Side-chain requirements of a nanobody against a PWI domain-containing protein

The starting design is a nanobody for which modelling finds no reliable placement on its target, a PWI domain-containing protein from Rhabditida. The target sequence may represent a single domain of that protein.

Target sequence: MQAMTAEERKKMIRDLIERIPTQKDDLFAYPIEWEFVDEDLVKSRVRPWVTKKIVEYIGEEEASLVDFVCDKVMAKSPPTKLLKDIAMVLDEEAEIFVVKMWRLLIYESESKRLGIPRSMGS

Starting design: EVQLVESGGGLVRAGGSLRLSCAASLRTLFDIGATMGWFRQDPGKEREFVAAIGTARGSTSYPDSVKGRFTISKDNARNAVYLQMNNLKPEDTAVYYCAVKPLSRRGPDEYAYWGQGTQVTVSS

Folding the sequences together gives this model.
């Protein structure tokens, strides 16, 4: 009858973040556990983040781009193919976007796999 | 290897018509949206804006020099934009280029991707 303590959760998160590669090529080669990147994860975690980033880069909401990206994540698209697909739309921001999104995907999928509780405020 | 390929150029007499095509190799330009435009250039001169279209909404823009004579359009199914040029004049002679302005670009003339161009020659 015990739940994960706040200290245990903090340690698990820190250890997870330390395992996420910092170099693009290593990040893109990371073997994502795609079974944990399901519709619920994408809808609750990935889509809100993508929506926010698109507004930051374009200056307005663009549902077609958000849908495209989320559909490609659900389809397990390689990050290099996704980058190529959106390069003409986001230009220089495309690589930054895909790199950051891949860090998010690794974090969220591994956090789910390890059973790390979500933050208290969410 | 995203490419823009222009076609439809040629020789035409003054008063005639031509239709230029720009085929894009990347469907996301049309599924998501971008600004696509036509520019023209004579040797030794600066490029001149000719027409633009938003591929999502279809909004168009033209300078006064071609307004009423040129029409830009799109065909999302064919990943293409077109420039219908009517009532052509000798001063319309130029190489015509298709170009893309990404959604993330903020400036009015920040076109980043260009085709190789197609020659239009209007004889007297």
């Amino acid at each position: 009858m015990q739940a994960m303590t706040a200290e245990e959760r903090k340690k698990m998160i820190r250890d997870l973040i330390e395992r996420i590669p910092t170099q693009k090529d290593d990040l893109f080669a990371y073997p994502i556990e795609w079974e944990f990147v399901d519709e619920d994860l994408v809808k609750s975690r990935v889509r809100p983040w993508v929506t926010k980033k698109i507004v930051e880069y374009i200056g307005e909401e663009e549902a077609s781009l958000v849908d495209f990206v989320c559909d490609k994540v659900m389809a397990k698209s390689p990050p290099t193919k996704l980058l190529k697909d959106i390069a003409m739309v986001l230009d220089e921001e495309a690589e930054i976007f895909v790199v950051k999104m891949w860090r998010l995907l690794i974090y969220e999928s591994e956090s789910k796999r390890l059973g790390i509780p979500r933050s208290m405020g969410s | 290897e995203v490419q823009l390929v222009e076609s439809g150029g040629g020789l035409v007499r003054a008063g005639g018509s031509l239709r230029l095509s720009c085929a894009a190799s990347l469907r996301t330009l049309f599924d998501i949206g971008a600004t696509m435009g036509w520019f023209r250039q004579d040797p030794g001169k600066e490029r001149e804006f000719v027409a633009a279209i938003g591929t999502a909404r279809g909004s168009t823009s033209y300078p006064d020099s071609v307004k009423g004579r040129f029409t830009i359009s799109k065909d999302n199914a064919r990943n293409a934009v077109y420039l219908q040029m009517n009532n052509l004049k000798p001063e319309d002679t130029a190489v015509y280029y298709c170009a893309v302005k990404p959604l993330s670009r903020r400036g009015p003339d920040e076109y980043a991707y260009w085709g190789q161009g197609t020659q239009v020659t209007v004889s007297s």

All structures and outcomes here come from computation rather than measurement. Residues are numbered sequentially along each chain, not by an antibody convention. Each variant mutates the running best binder and is compared with it.

The first variant changes isoleucine 32 to phenylalanine in CDR1, which on this prediction would make binding weaker. A branched aliphatic side chain becomes a larger aromatic one, but neither design has a dependable pose, so contacts cannot explain the difference. The starting design is retained.

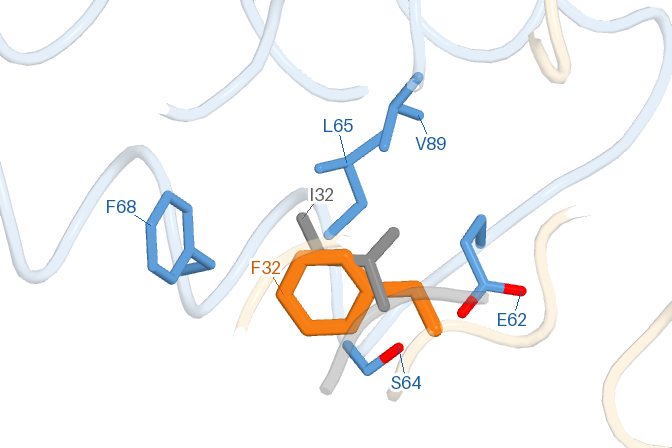
Isoleucine 32 (gray) to phenylalanine (orange), with target Ser64, Leu65, Phe68 and Val89 in blue. These views use one predicted model apiece and draw its polar contacts as dashes; a bond that most other predictions lack is treated as absent in the text.

Were the binder to take on aspartate 31 to glutamate in CDR1 and serine 104 to threonine in CDR3, the expected result would be improved binding. A defined pose now emerges. Glu31 rests against target Phe68, while Thr104 contacts target Tyr57, Leu90 and Glu93 and hydrogen-bonds to the Leu90 backbone. Each mutation adds a carbon while keeping its polar group, which may improve packing, although their contributions cannot be separated. Both are carried forward.

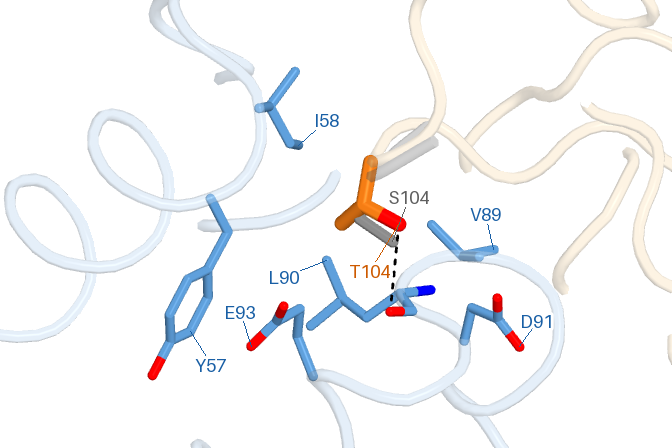
Serine 104 to threonine, with target Tyr57, Leu90 and Glu93.

Predicted affinity after mutating tyrosine 113 to leucine in CDR3 stands far below that of the running best. Tyr113 lies against target Met88 and Asp91 and hydrogen-bonds to both Asp91 and the backbone of target Ala87. Leucine has neither the ring nor the hydroxyl, and the variant loses its defined pose. Tyrosine stays.

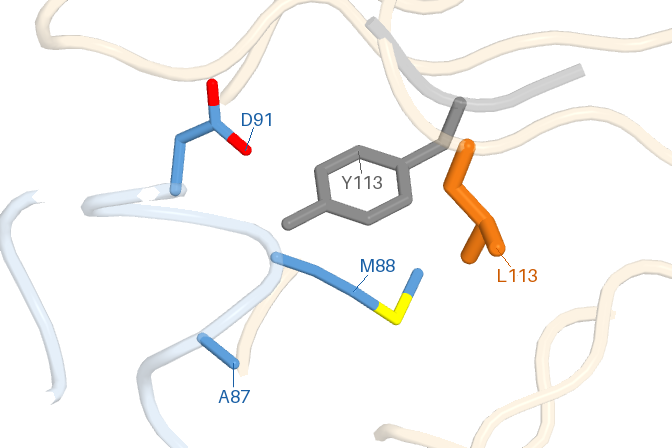
Tyrosine 113 to leucine, with target Ala87, Met88 and Asp91.

Changing tyrosine 113 to methionine would, as modelled, make binding much weaker. Methionine is flexible and hydrophobic, but its side chain cannot donate a hydrogen bond, and again the binder cannot be placed reliably. Hydrophobic bulk alone seems insufficient here, and the mutation is discarded.

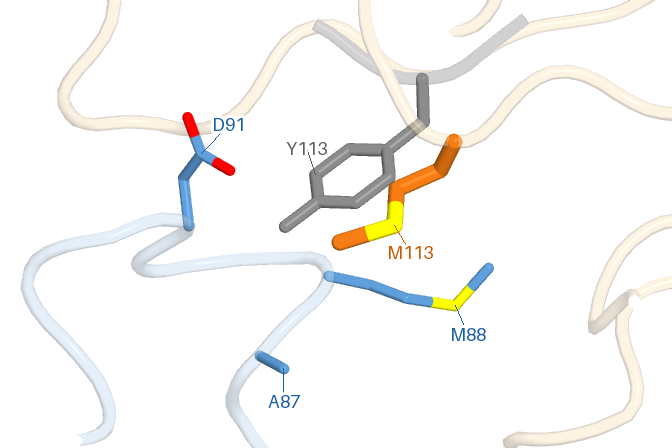
Tyrosine 113 to methionine, with target Ala87, Met88 and Asp91.

With leucine 26 to valine in CDR1 and arginine 106 to tyrosine in CDR3, the computed result is a loss of binding. Leu26 sits against target Met88, whereas the shorter valine only grazes target Lys84, Asp85 and Met88. Tyr106 keeps the hydrogen bond to the backbone of target Ile58 but loses arginine's packing there, and binder Glu31 loses its contact with target Phe68. Looser packing in either loop could be responsible, and neither mutation is kept.

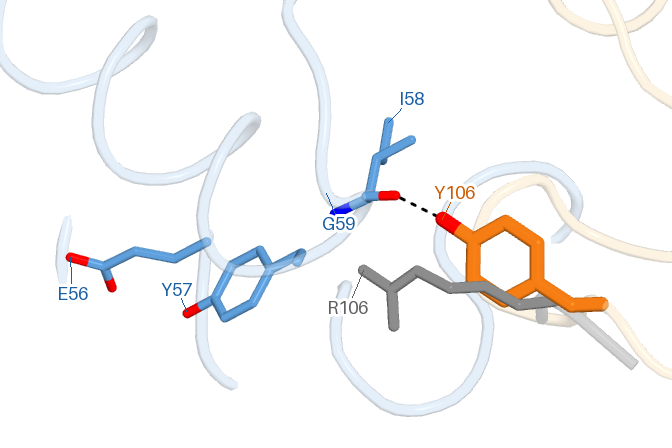
Arginine 106 to tyrosine, with target Tyr57, Ile58 and Gly59.

After alanine 34 to valine in CDR1, modelled affinity stands above that of the running best. Alanine makes no consistent contact, whereas valine reaches target Val89. Its two methyl groups plausibly close a gap and shield this nonpolar side chain from water. The variant becomes the running best.

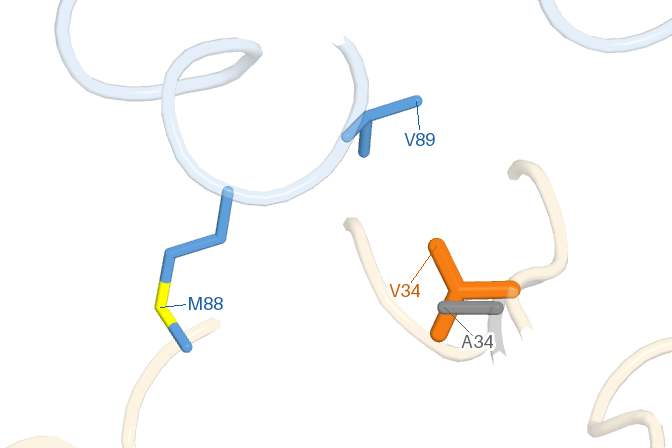
Alanine 34 to valine, with target Met88 and Val89.

Proline 102 to asparagine in CDR3 is predicted to weaken binding greatly. Pro102 rests against target Asp91, and with asparagine no reliable pose remains. Because proline restricts the backbone, it may hold CDR3 in a shape that fits this surface. Proline is retained.

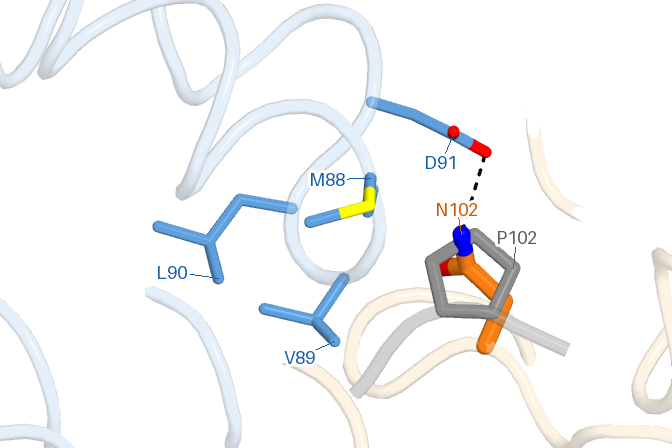
Proline 102 to asparagine, with target Met88, Val89, Leu90 and Asp91.

Were CDR1 to take on threonine 28 to serine, binding would be expected to improve. Both residues contact target Phe68 and Asp85 and hydrogen-bond to the Asp85 backbone, so the contacts do not explain the gain. Removing a methyl group while keeping the hydroxyl might ease the fit against these helical residues. Ser28 is carried forward.

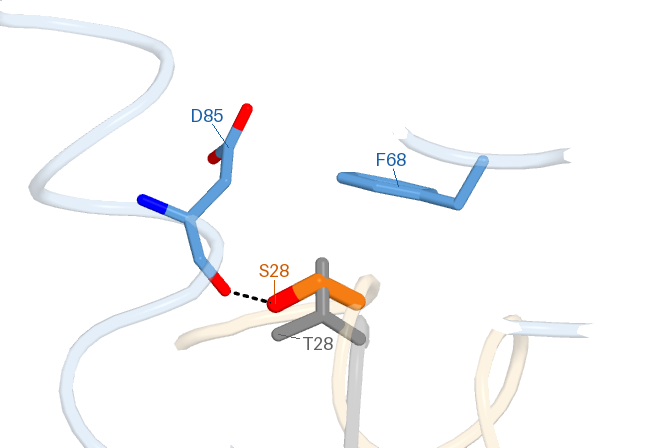
Threonine 28 to serine, with target Phe68 and Asp85.

Computed affinity after glycine 107 to arginine and proline 108 to arginine, both in CDR3, is about level with that of the running best. Neither original residue engages the target steadily, nor does Arg108, but Arg107 forms a salt bridge with target Asp91. Binder Arg105 gains a backbone-to-backbone hydrogen bond with target Tyr57, while binder Thr104 loses its packing on that residue. These changes may offset one another, and the pair is not adopted.

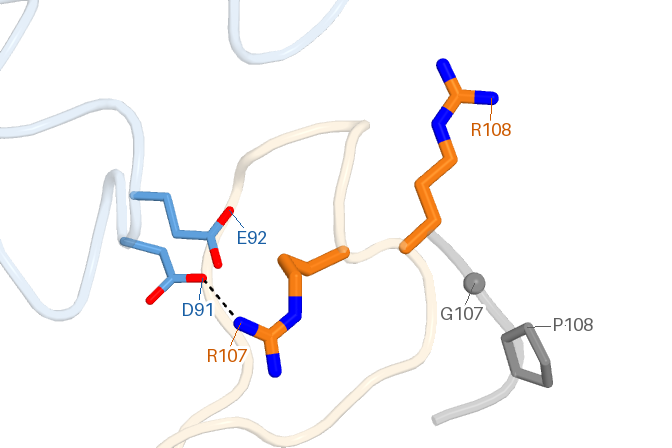
Glycine 107 and proline 108 to arginine, with target Asp91 and Glu92 and the old binder laid onto the new pose.

On its own, glycine 107 to arginine would make little difference to predicted binding. Here the arginine merely brushes target Glu92 and forms no salt bridge with target Asp91, suggesting that the earlier pairing is not a robust interaction. Glycine remains.

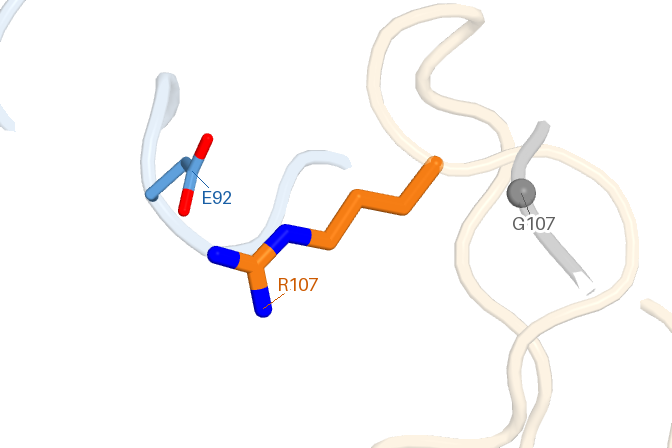
Glycine 107 to arginine, with target Glu92 and the old binder superposed on the new pose.

Combining proline 102 to alanine with tyrosine 113 to arginine in CDR3 gives a large predicted loss of binding. Ala102 still contacts target Asp91 and also reaches target Val89. Arg113 keeps only the contact with target Met88, giving up the interactions with target Ala87 and Asp91 despite a charge that might seem to suit aspartate. Both positions have already proved sensitive, so either mutation could contribute, and both are discarded.

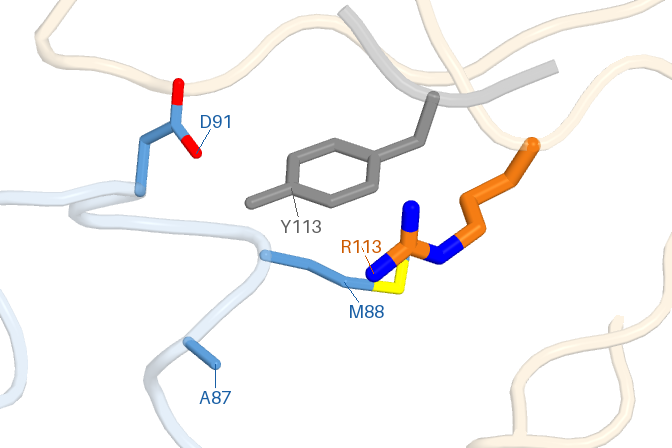
Tyrosine 113 to arginine, with target Ala87, Met88 and Asp91.

After isoleucine 32 to methionine in CDR1 and tyrosine 113 to proline in CDR3, expected affinity falls far below that of the running best. Ile32 makes a backbone hydrogen bond to target Ser64 and nestles against the hydrophobic target residues Leu65, Phe68 and Val89. Methionine preserves these contacts and adds target Asp85 and Ile86. Binder Ser28 stops packing against Asp85, and its hydrogen bond moves from that residue's backbone to its side chain. Pro113 touches only target Met88. The missing tyrosine hydrogen bonds are a plausible cause, though the effect of methionine is not isolated. Neither mutation is kept.

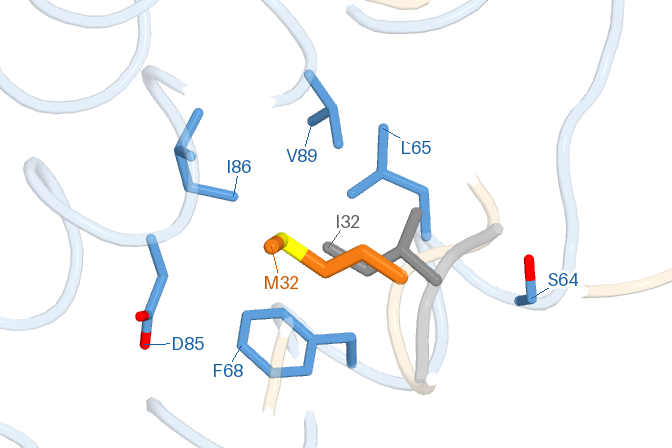
Isoleucine 32 to methionine, with target Leu65, Phe68, Asp85, Ile86 and Val89.

Lysine 101 to arginine in CDR3 would, on this prediction, leave binding essentially unchanged. Neither basic side chain holds a contact with the target. A salt bridge appears elsewhere, between binder Glu1 and target Lys84, without evident benefit, and lysine stays.

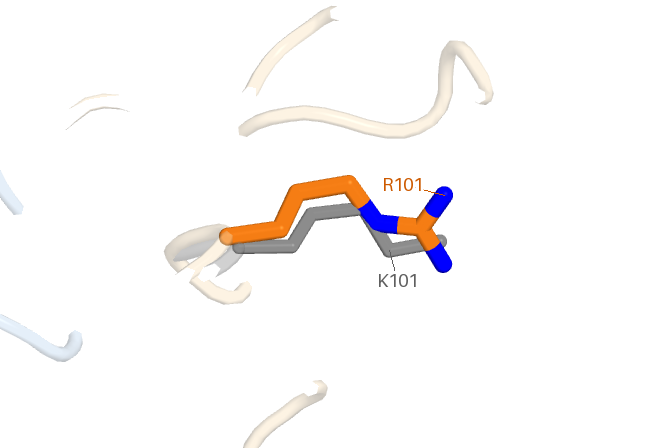
Lysine 101 to arginine, with no target residue close enough to be drawn.

Were the binder to acquire methionine 36 to isoleucine in CDR1, no appreciable change in binding would be expected. Both side chains are hydrophobic and neither steadily touches the target, which probably explains the tolerance. The running best is unchanged.

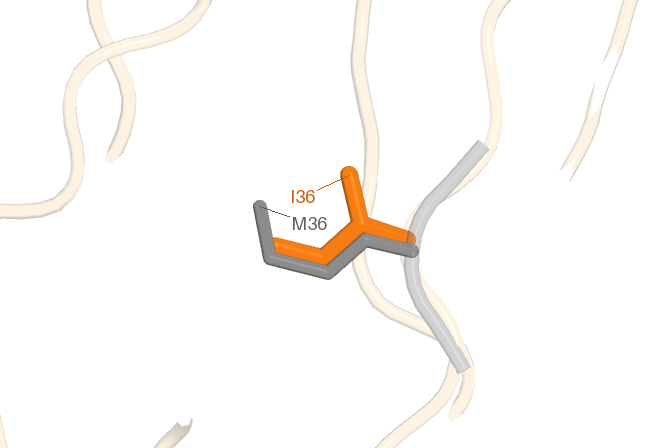
Methionine 36 to isoleucine, with no target residue near enough to show.

Modelled affinity after valine 34 to threonine in CDR1 stands below that of the running best. Threonine has nearly the same shape but replaces a methyl group with a hydroxyl, and the contact with target Val89 lapses. Together with the result for alanine, this suggests that the position needs both reach and nonpolar character. Valine is retained.

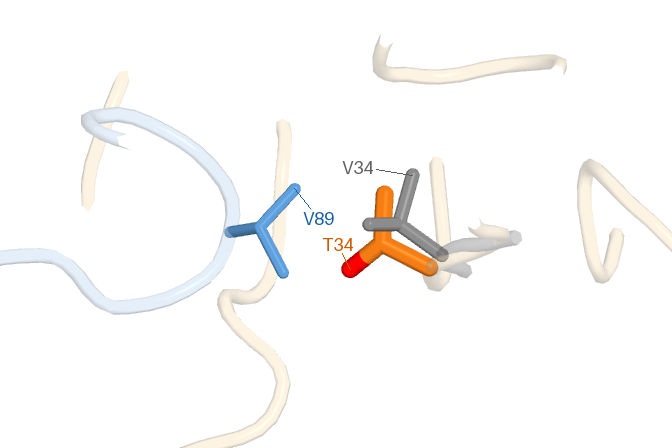
Valine 34 to threonine, with target Val89.

Arginine 106 to isoleucine and tyrosine 113 to serine, both in CDR3, are together predicted to make binding much weaker. Ile106 loses the hydrogen bond to the backbone of target Ile58. Ser113 still meets target Met88 but no longer engages target Ala87 or Asp91, presumably because its hydroxyl cannot reach as far as tyrosine's. The loss cannot be apportioned between the two, and both are dropped.

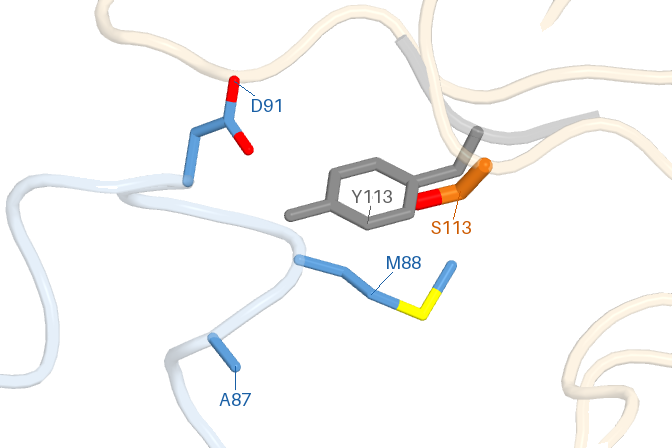
Tyrosine 113 to serine, with target Ala87, Met88 and Asp91.

Were CDR3 to take on proline 102 to histidine, the computed result would be a large loss of binding. As with asparagine, replacing the proline beside target Asp91 leaves no dependable pose. Greater backbone freedom or poor accommodation of a larger polar side chain could explain both results. Proline stays.

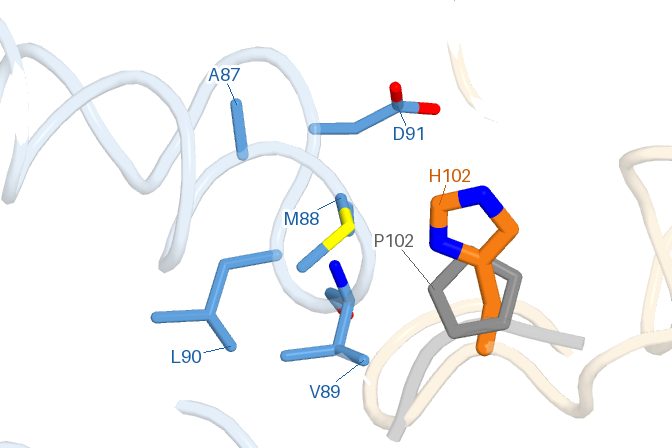
Proline 102 to histidine, with target residues Ala87 to Asp91.

Predicted affinity after arginine 105 to serine in CDR3 is roughly level with that of the running best. Arg105 forms a salt bridge with target Asp91, whereas serine makes no lasting contact. The bridge may contribute little because the cost of removing water from the charges offsets their attraction. The mutation is not adopted.

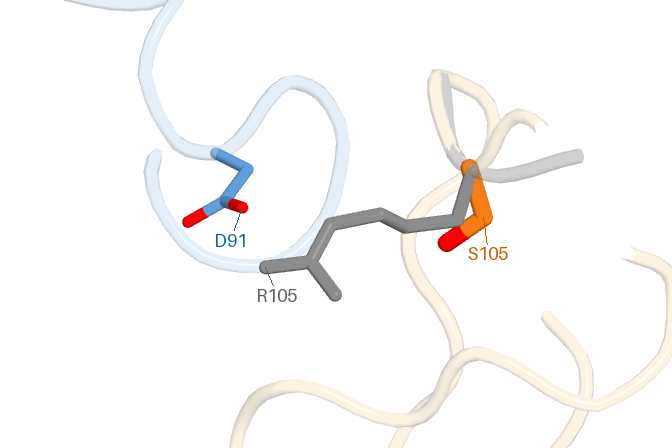
Arginine 105 to serine, with target Asp91.

The best design overall carries threonine 28 to serine, aspartate 31 to glutamate, alanine 34 to valine and serine 104 to threonine. It is predicted to bind far better than the starting design, although confidence in its modelled interface is only moderate.

Final design: EVQLVESGGGLVRAGGSLRLSCAASLRSLFEIGVTMGWFRQDPGKEREFVAAIGTARGSTSYPDSVKGRFTISKDNARNAVYLQMNNLKPEDTAVYYCAVKPLTRRGPDEYAYWGQGTQVTVSS

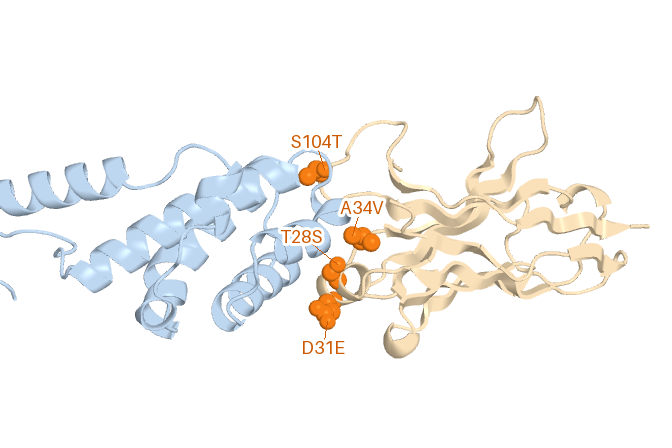
The final complex, with the target pale blue, the binder pale orange and the side chains that differ from the start as orange spheres.

The predictions favor a binder that covers the target's largely helical, hydrophobic surface around Phe68, Met88 and Val89 while hydrogen-bonding to the nearby backbone. In CDR1, this means a small hydroxyl-bearing residue at position 28 and aliphatic side chains at 32 and 34, with Glu31 lying against target Phe68. Binder Leu29 and framework Gln3 help cover target Met88. In CDR3, Leu103, Thr104 and Arg106 hydrogen-bond to the backbones of target Val89, Leu90 and Ile58, respectively. The clearest preferences are for proline at binder position 102, probably for its rigidity, and tyrosine at 113, which combines packing with hydrogen bonds to target Ala87 and Asp91.

The predictions disfavor replacing either of those two residues, or making binder position 34 smaller or polar. Variants that gain or lose a salt bridge fare about the same, so close nonpolar packing and well-placed hydrogen bonds appear to matter more to this target than added charge.